The target is a bacterial KOW domain-containing protein. The site of interest lies mostly on its loops, with a few residues from the neighbouring strands.

Target sequence: MMELGTIVMVDHPRHPFNGSVGKVVGRRGNRTPDDMWILIYFASKMRSYLVPESILSVQTSGSAPDDKALH

The binder is an antibody Fv, which starts as: VH: EVQLVESGGSVVQPGRALRLSCAASGITLSEYDIYWVRQAPGKGLEWLGVIKVRRGNTYYADSVKGRFTISRDNSKNTLYLQMNSLRIEDTAVYYCAKETDDFYAYTPALDVWGQGTTVTVSS VL: QSVLTQPRSVSGSPGQSVTISCTGTSSDVGRYNYVSWYQQHPGKAPKFMIYDVSKRASGVPDRFSGSKSGNTASLIISGLQAEDEADYYCSSSVSSSWVVFGGGTQLTVL

Here is the predicted structure of the unmutated complex.
Amino acid sequence: MMELGTIVMVDHPRHPFNGSVGKVVGRRGNRTPDDMWILIYFASKMRSYLVPESILSVQTSGSAPDDKALH
Amino acid sequence: EVQLVESGGSVVQPGRALRLSCAASGITLSEYDIYWVRQAPGKGLEWLGVIKVRRGNTYYADSVKGRFTISRDNSKNTLYLQMNSLRIEDTAVYYCAKETDDFYAYTPALDVWGQGTTVTVSS
Amino acid sequence: QSVLTQPRSVSGSPGQSVTISCTGTSSDVGRYNYVSWYQQHPGKAPKFMIYDVSKRASGVPDRFSGSKSGNTASLIISGLQAEDEADYYCSSSVSSSWVVFGGGTQLTVL
């Protein structure tokens, strides 16, 4: 589904990271048969977090404006 | 503080239609996957369908697909279950329920339920 | 389409422990950790008790616990109290969009 390196945005109004953009850096198996745990690096937070694939929106493949990495 | 309240249950004849409402307070309904579940007298719980946050997509159990439709009116913070071509076996208490706030729980973990509204289909 | 099998009834005395089983298949309960448990008193709506096999819902006493082995999930109620007399339903899913409920177990406290 989502390739490593894909630029994604968290797209769920209740998620604390809603609107944050990050890069897919891994997959951690299925949450449900039709939804996967995706490991996303958020440059703005300098950390990776697991987010369900079902609440991610693909921004662009192979290029993107990332979240700012600055604090 | 979060409440779901079903209404609109009544006694109807087979073949008729009925619309149930699920009014929410303490949350914005469009921010949660919301489920309809029914329970026939003396029987267990049966999932009927869901309206999802993403794009408002709906999914239904085979037993009601094509006859029941879930819709949402965000301005009233209210969900509807339109039930058409009612059958005697649709007699039940009807509940709406919301998914949990925990994004690390998988759906469907249903943490808040309404009190239910009773539909009786009889001739 | 999955069937979750629960015993029709279970009984216990105050202070004892009881276990309610929920048996599915290797493609649902045996594979995924998305088992939930609900308590229902007569005339009331179901109450959310346990999710993800073993996580307690907010406000649920720690005498309620959950576990899974193979294709069977278990709800364990220790220190049984009179108010625990109710129907208990397990649920599982193979989809993020719907749930299958077990047939329910009537717990009697003698």

Numbering runs sequentially along each chain. On the target, the site takes in a loop from His12 to Phe17, a highly charged stretch from Arg28 to Asp35, and the strand residues Trp37 and Leu50.

Every structure and effect here comes from comparing computed models, and none is measured. Each step mutates the parent sequence, meaning the best design so far. The starting design cannot be placed on the target with confidence.

## Step 1: heavy-chain Asp101

Q: Should heavy-chain Asp101 to Ile be considered a gain-of-binding variant?

A: No, it is predicted to lose binding. This CDR-H3 mutation trades a negative charge for a branched hydrocarbon. Neither version has a reliable pose, so contacts cannot explain the loss. Asp stays.

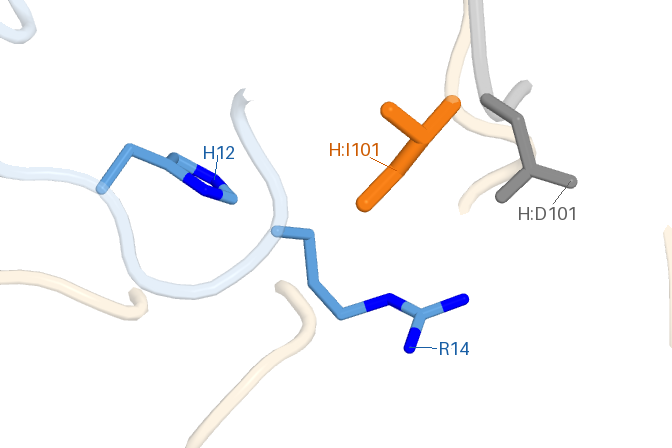
Heavy-chain Asp101 (gray) to Ile (orange), with target His12 and Arg14 in blue. Dashes in these pictures mark polar contacts in a single prediction; the text counts only contacts that most of the models share.

## Step 2: heavy-chain Asp101

Q: Gain, loss or no change from heavy-chain Asp101 to Glu?

A: Essentially no change is predicted. Glu keeps the charge on a longer arm and just grazes target Arg14. Set beside Ile, this suggests that the position prefers an acid. The parent sequence keeps Asp.

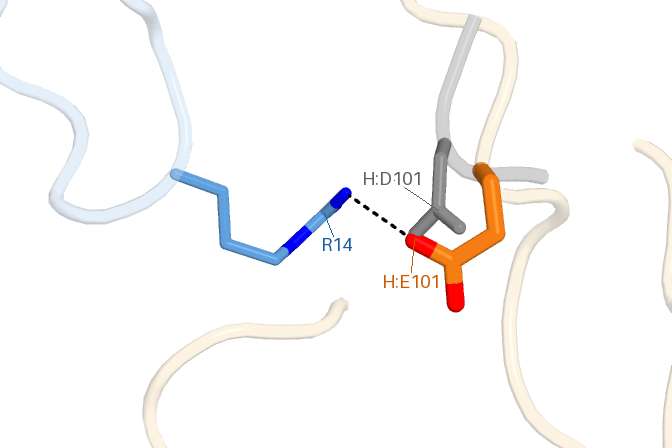
Heavy-chain Asp101 to Glu, with target Arg14.

## Step 3: heavy-chain Val53

Q: How does heavy-chain Val53 to Pro alter the way the binder recognises the target?

A: Predicted recognition worsens. Proline restricts the backbone and may distort CDR-H2, though there is no trustworthy pose to check that against. Val stays.

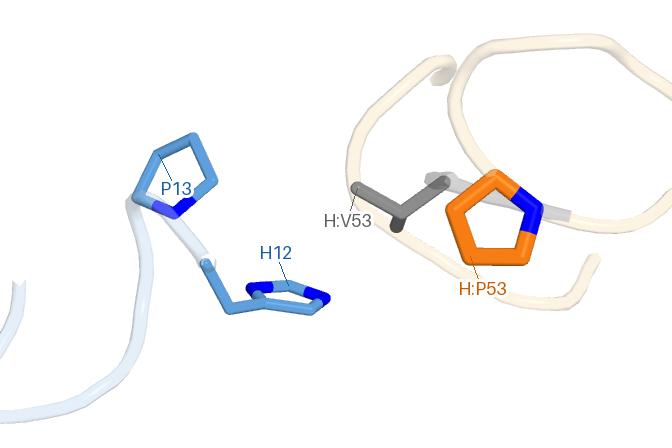
Heavy-chain Val53 to Pro, with target His12 and Pro13.

## Step 4: light-chain Tyr32

Q: Does light-chain Tyr32 to Asn count as a gain-of-binding variant?

A: Yes, it is predicted to gain binding, and it becomes the parent sequence. The binder now settles into a pose whose contacts can be read. The small polar Asn in CDR-L1 makes no consistent contact with the target, so the benefit of replacing the ring is probably indirect.

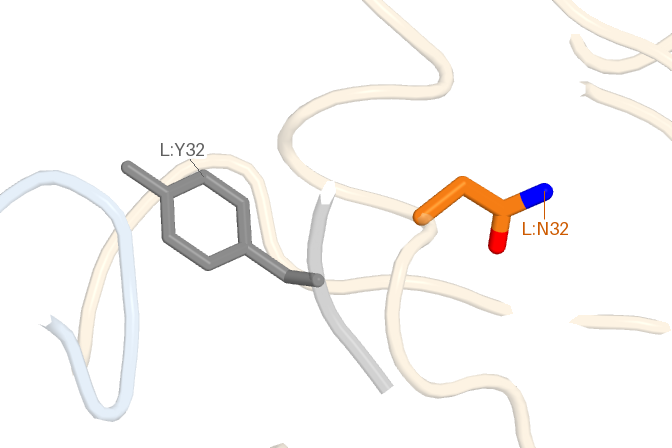
Light-chain Tyr32 to Asn, with the old binder laid onto the new pose and no target residue near enough to draw.

## Step 5: heavy-chain Pro108

Q: Gain, loss or no change from heavy-chain Pro108 to Gly?

A: A predicted loss. Pro only brushes target Thr32, yet with Gly the pose becomes uncertain. The rigid ring may hold CDR-H3 in a shape that flexible glycine cannot maintain. Pro stays.

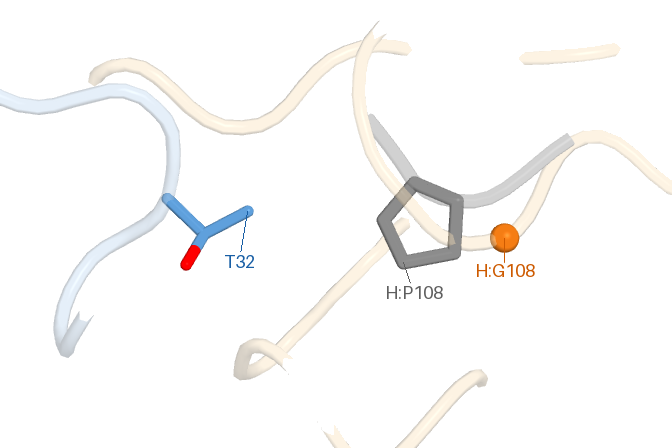
Heavy-chain Pro108 to Gly, with target Thr32.

## Step 6: heavy-chain Tyr32 and light-chain Ser96

Q: How do heavy-chain Tyr32 to Gly and light-chain Ser96 to Ile together alter recognition?

A: Modelled recognition worsens sharply. In the parent sequence, the CDR-H1 Tyr rests against target Arg14. The CDR-L3 Ser hydrogen-bonds to target Thr32 and Asp34 through its backbone, and to Asp34 through its hydroxyl. The mutations remove the ring and the hydroxyl, and no reliable pose remains. Either could be responsible, and neither is kept.

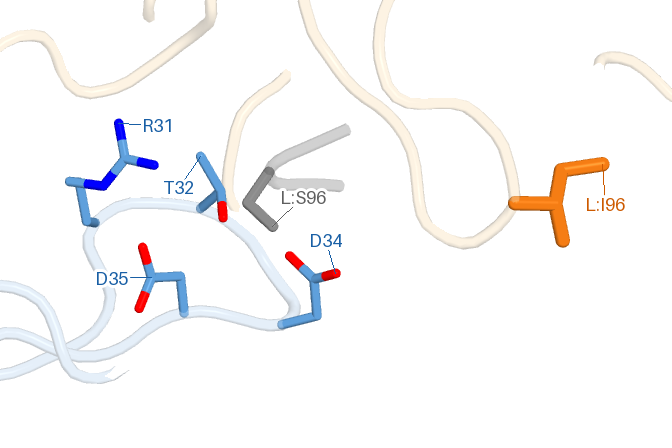
Light-chain Ser96 to Ile, laid onto the earlier pose, with target Arg31, Thr32, Asp34 and Asp35.

## Step 7: heavy-chain Tyr104

Q: Should heavy-chain Tyr104 to Gly be considered a gain-of-binding variant?

A: No, it is expected to lose binding. This CDR-H3 ring lies against target Trp37, and without it the binder has no clear placement. Gly likely costs both aromatic packing and loop stiffness, and it is dropped.

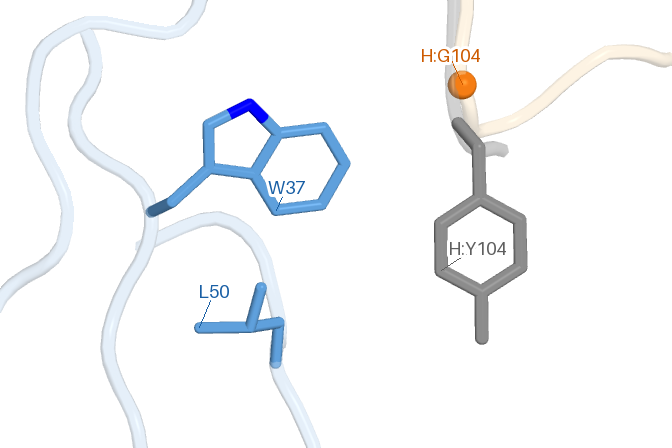
Heavy-chain Tyr104 to Gly, with target Trp37 and Leu50.

## Step 8: heavy-chain Thr107

Q: Gain, loss or no change from heavy-chain Thr107 to Val?

A: No real change in predicted binding. This CDR-H3 Thr has no lasting target contact, and the similarly shaped Val only skims target Arg31. The hydroxyl seems to matter little. Thr stays.

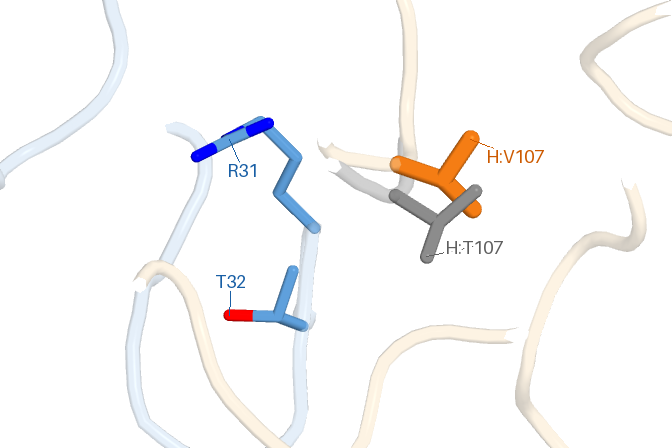
Heavy-chain Thr107 to Val, with target Arg31 and Thr32.

## Step 9: heavy-chain Val53 and Arg54

Q: How do heavy-chain Val53 to Ser and Arg54 to Gly alter recognition?

A: Predicted recognition worsens. In CDR-H2, Val sits against target His12 and Pro13. Arg forms a salt bridge with target Asp11 and hydrogen-bonds to target Ser57 and the backbone of Ser54 and Leu56. With both side chains cut down, the pose is uncertain. The effects cannot be separated here, and the pair is dropped.

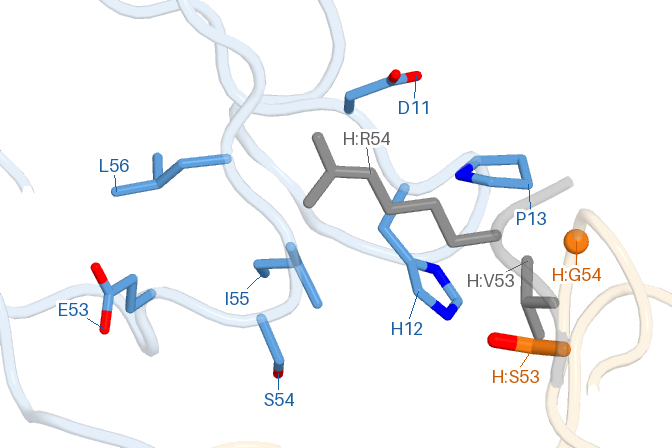
Heavy-chain Val53 to Ser and Arg54 to Gly, with target Asp11 through Pro13 and Glu53 through Leu56.

## Step 10: heavy-chain Asp33 and Arg54

Q: Do heavy-chain Asp33 to Glu and Arg54 to Gly make a gain-of-binding variant?

A: Yes, the predicted gain is large, and both join the parent sequence. In CDR-H1, Asp has no stable partner on the target, whereas the longer Glu forms a salt bridge with target Arg31, despite sitting near the like-charged target Asp35. Gly gives up the arginine's bonds to target Asp11, Ser54, Leu56 and Ser57.

The pose also shifts. Heavy-chain Lys52 gains salt bridges with target Asp34 and Asp35, while coming close to the positive target Arg31. Heavy-chain Val53, Phe103 and Tyr104 lose their packing against target Pro13, Ile55 and Trp37, respectively. Better charge pairing plausibly outweighs these losses, but neither mutation can take the credit alone.

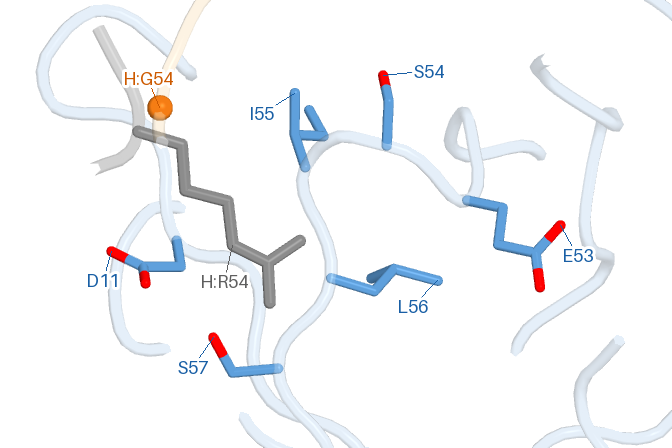
Heavy-chain Arg54 to Gly, with target Asp11 and Glu53 through Ser57.

## Step 11: light-chain Trp98

Q: Gain, loss or no change from light-chain Trp98 to Leu?

A: A large predicted loss. This CDR-L3 Trp covers target Thr32, Pro33 and Asp34 and hydrogen-bonds to Asp34. Leu, smaller and without a side-chain donor, reaches only Thr32.

Heavy-chain Lys52 and Glu99 also lose their salt bridges to target Asp35 and Arg31, respectively. Heavy-chain Tyr106 loses its backbone hydrogen bond to target Trp37, although heavy-chain Tyr104 regains packing there. The indole appears to steady the wider interface, and it stays.

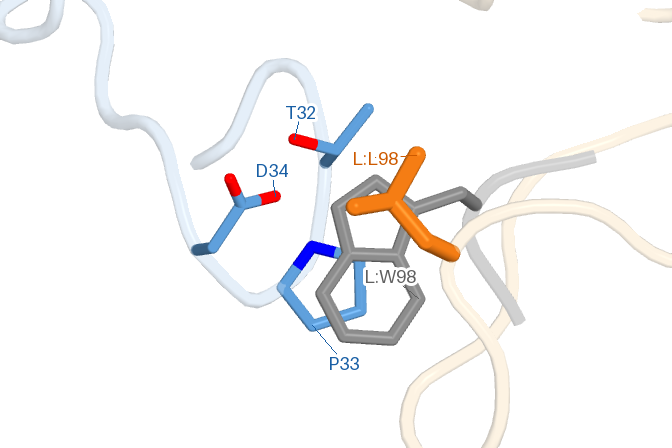
Light-chain Trp98 to Leu, with target Thr32, Pro33 and Asp34.

## Step 12: heavy-chain Glu31 and Tyr32

Q: How do heavy-chain Glu31 to Asp and Tyr32 to Arg alter recognition?

A: Computed recognition becomes much worse. In CDR-H1, Glu lies against target Pro13 and Arg14, and its backbone hydrogen-bonds to target His12 and Arg14. Asp keeps only the Arg14 packing. The new Arg touches target Arg14 as Tyr does, but brings a positive charge that probably repels it.

Heavy-chain Glu33 and Lys52 lose their salt bridges to target Arg31 and Asp34, and a new backbone hydrogen bond from heavy-chain Ala105 to target Arg31 does not appear to compensate. Either mutation may contribute, and both are dropped.

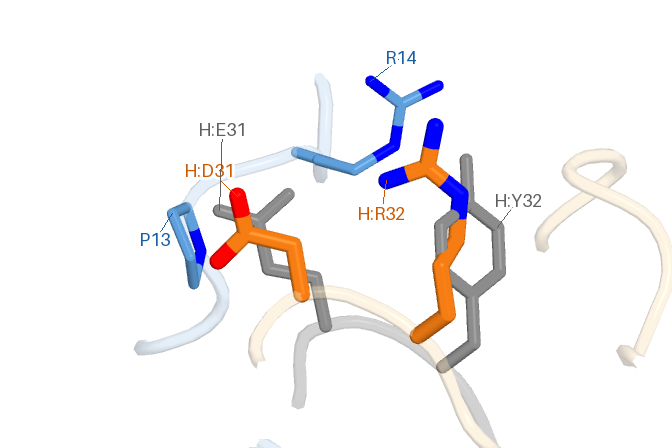
Heavy-chain Glu31 to Asp and Tyr32 to Arg, with target Pro13 and Arg14.

## Step 13: heavy-chain Tyr106

Q: Is heavy-chain Tyr106 to Lys a gain-of-binding variant?

A: No, it is predicted to lose binding. Lys still leans on target Trp37, but this CDR-H3 position loses its backbone hydrogen bond to that residue. The salt bridge from heavy-chain Glu99 to target Arg31 goes too. A ring may position the backbone better than a flexible chain does. Tyr stays.

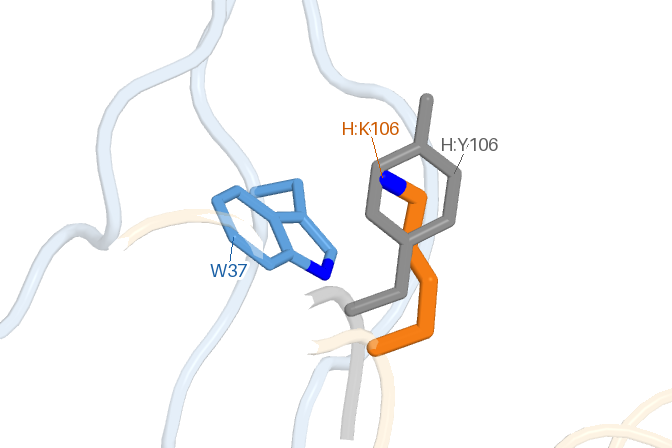
Heavy-chain Tyr106 to Lys, with target Trp37.

## Step 14: heavy-chain Phe103

Q: Gain, loss or no change from heavy-chain Phe103 to Ile?

A: A large loss is predicted. This CDR-H3 Phe spans target His12, Arg14, His15 and Pro16, while Ile meets only His15 and Pro16. Heavy-chain Asp101 trades its salt bridge with target Arg14 for a backbone hydrogen bond, and heavy-chain Lys52 loses its bridge to target Asp34. Hydrophobicity alone seems insufficient where a flat ring can lie against histidine and arginine. Phe stays.

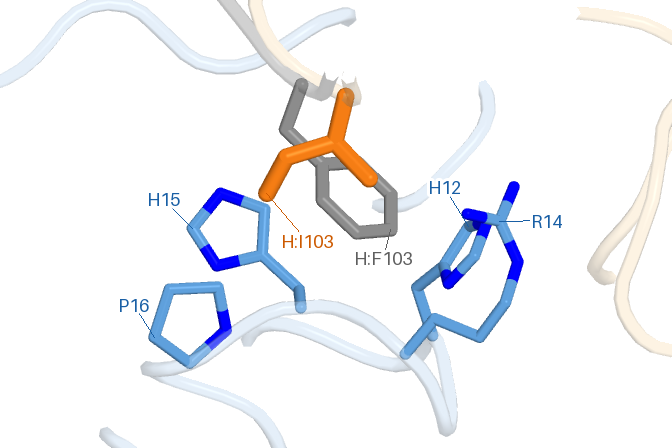
Heavy-chain Phe103 to Ile, with target His12, Arg14, His15 and Pro16.

## Step 15: heavy-chain Glu33

Q: How does heavy-chain Glu33 to Gln alter recognition?

A: Predicted recognition worsens greatly. Gln has nearly the same shape but cannot form the salt bridge with target Arg31, and the binder no longer docks convincingly. The charge therefore seems to be worth more than any repulsion from target Asp35. Glu stays.

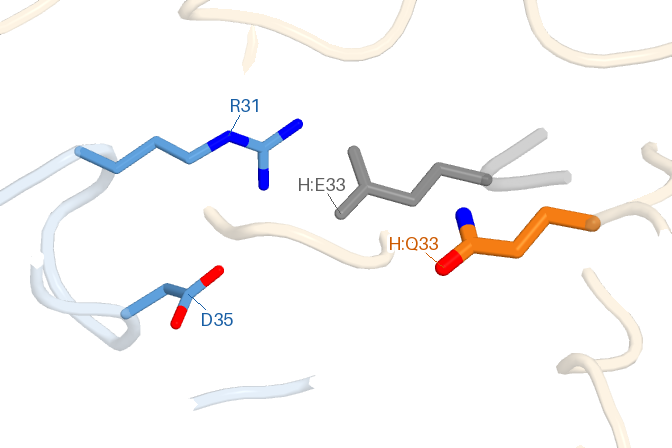
Heavy-chain Glu33 to Gln, with target Arg31 and Asp35.

## Step 16: heavy-chain Asp101

Q: In the current parent sequence, should heavy-chain Asp101 to Glu be considered a gain-of-binding variant?

A: No, the predicted effect is about neutral, as in step 2. Both acids form a salt bridge with target Arg14, whose long side chain can probably accommodate either length. Asp stays.

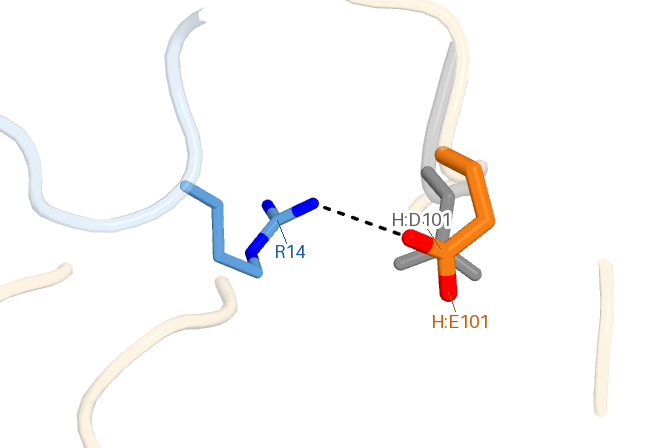
Heavy-chain Asp101 to Glu, with target Arg14.

## Step 17: heavy-chain Tyr104

Q: Gain, loss or no change from heavy-chain Tyr104 to Trp?

A: A predicted gain, and Trp enters the parent sequence. In the shifted pose, Tyr has no persistent target contact. The larger indole nestles against target His15, Pro16, Phe17 and Leu50 and hydrogen-bonds to the Leu50 backbone. Covering this largely nonpolar patch apparently outweighs losing the salt bridge between heavy-chain Glu99 and target Arg31.

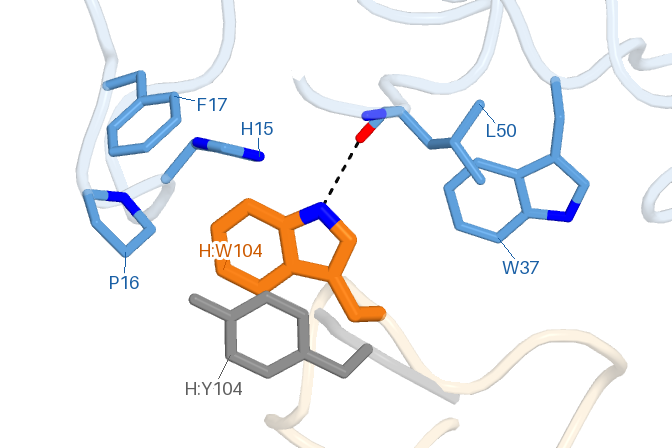
Heavy-chain Tyr104 to Trp, with target His15, Pro16, Phe17, Trp37 and Leu50.

## Step 18: light-chain Trp98

Q: How does light-chain Trp98 to Glu alter recognition?

A: Modelled recognition worsens sharply. The indole that covers target Thr32, Pro33 and Asp34 is gone, and no dependable pose remains. Glu cannot replace the hydrogen bond donated to target Asp34 and would likely repel that acid. Trp stays.

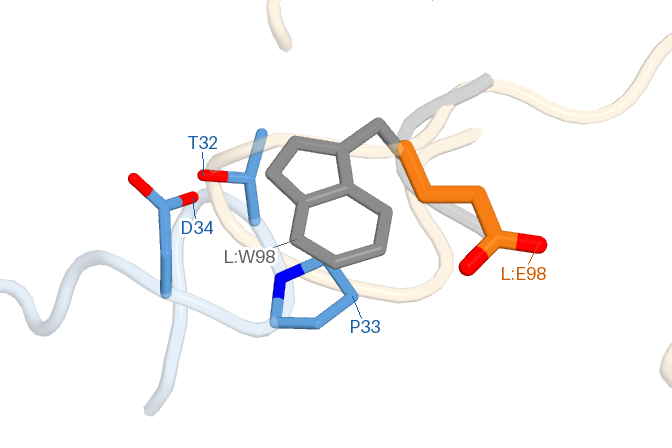
Light-chain Trp98 to Glu, laid onto the earlier pose, with target Thr32, Pro33 and Asp34.

## What the target wants

The best design is the one from step 17, carrying light-chain Tyr32 to Asn and heavy-chain Asp33 to Glu, Arg54 to Gly and Tyr104 to Trp. Its interface is modelled with confidence, and its predicted binding is far better than that of the starting design.

Final sequence: VH: EVQLVESGGSVVQPGRALRLSCAASGITLSEYEIYWVRQAPGKGLEWLGVIKVGRGNTYYADSVKGRFTISRDNSKNTLYLQMNSLRIEDTAVYYCAKETDDFWAYTPALDVWGQGTTVTVSS VL: QSVLTQPRSVSGSPGQSVTISCTGTSSDVGRNNYVSWYQQHPGKAPKFMIYDVSKRASGVPDRFSGSKSGNTASLIISGLQAEDEADYYCSSSVSSSWVVFGGGTQLTVL

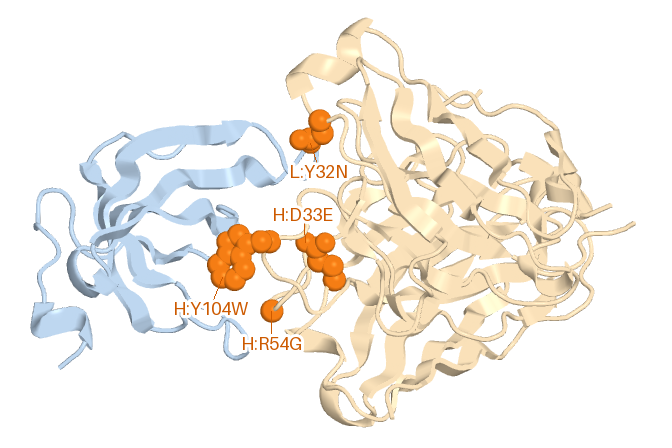
The final complex, with the target in pale blue, the binder in pale orange and the side chains that differ from the start as orange spheres.

Around the target loop from His12 to Phe17, the predictions favor aromatic side chains: heavy-chain Phe103 across the loop, Trp104 reaching on to target Leu50, and Tyr32 against target Arg14. Heavy-chain Glu31 adds backbone hydrogen bonds, and either acid at heavy-chain position 101 pairs with target Arg14.

Along the charged stretch, they favor opposite charges with enough reach: heavy-chain Glu33 for target Arg31, and heavy-chain Lys52 for target Asp34 and Asp35, in a pose found with Gly at heavy-chain position 54. Light-chain Trp98 supplies both a broad surface and a hydrogen-bond donor here, while heavy-chain Tyr106 holds target Trp37.

The predictions argue against replacing these interface rings with aliphatic or charged side chains, removing the charge at heavy-chain position 33 or 101, and probably placing a positive charge beside target Arg14. They also disfavor Pro at heavy-chain position 53 and Gly at heavy-chain position 108, which suggests that loop shape deserves as much care as direct contact.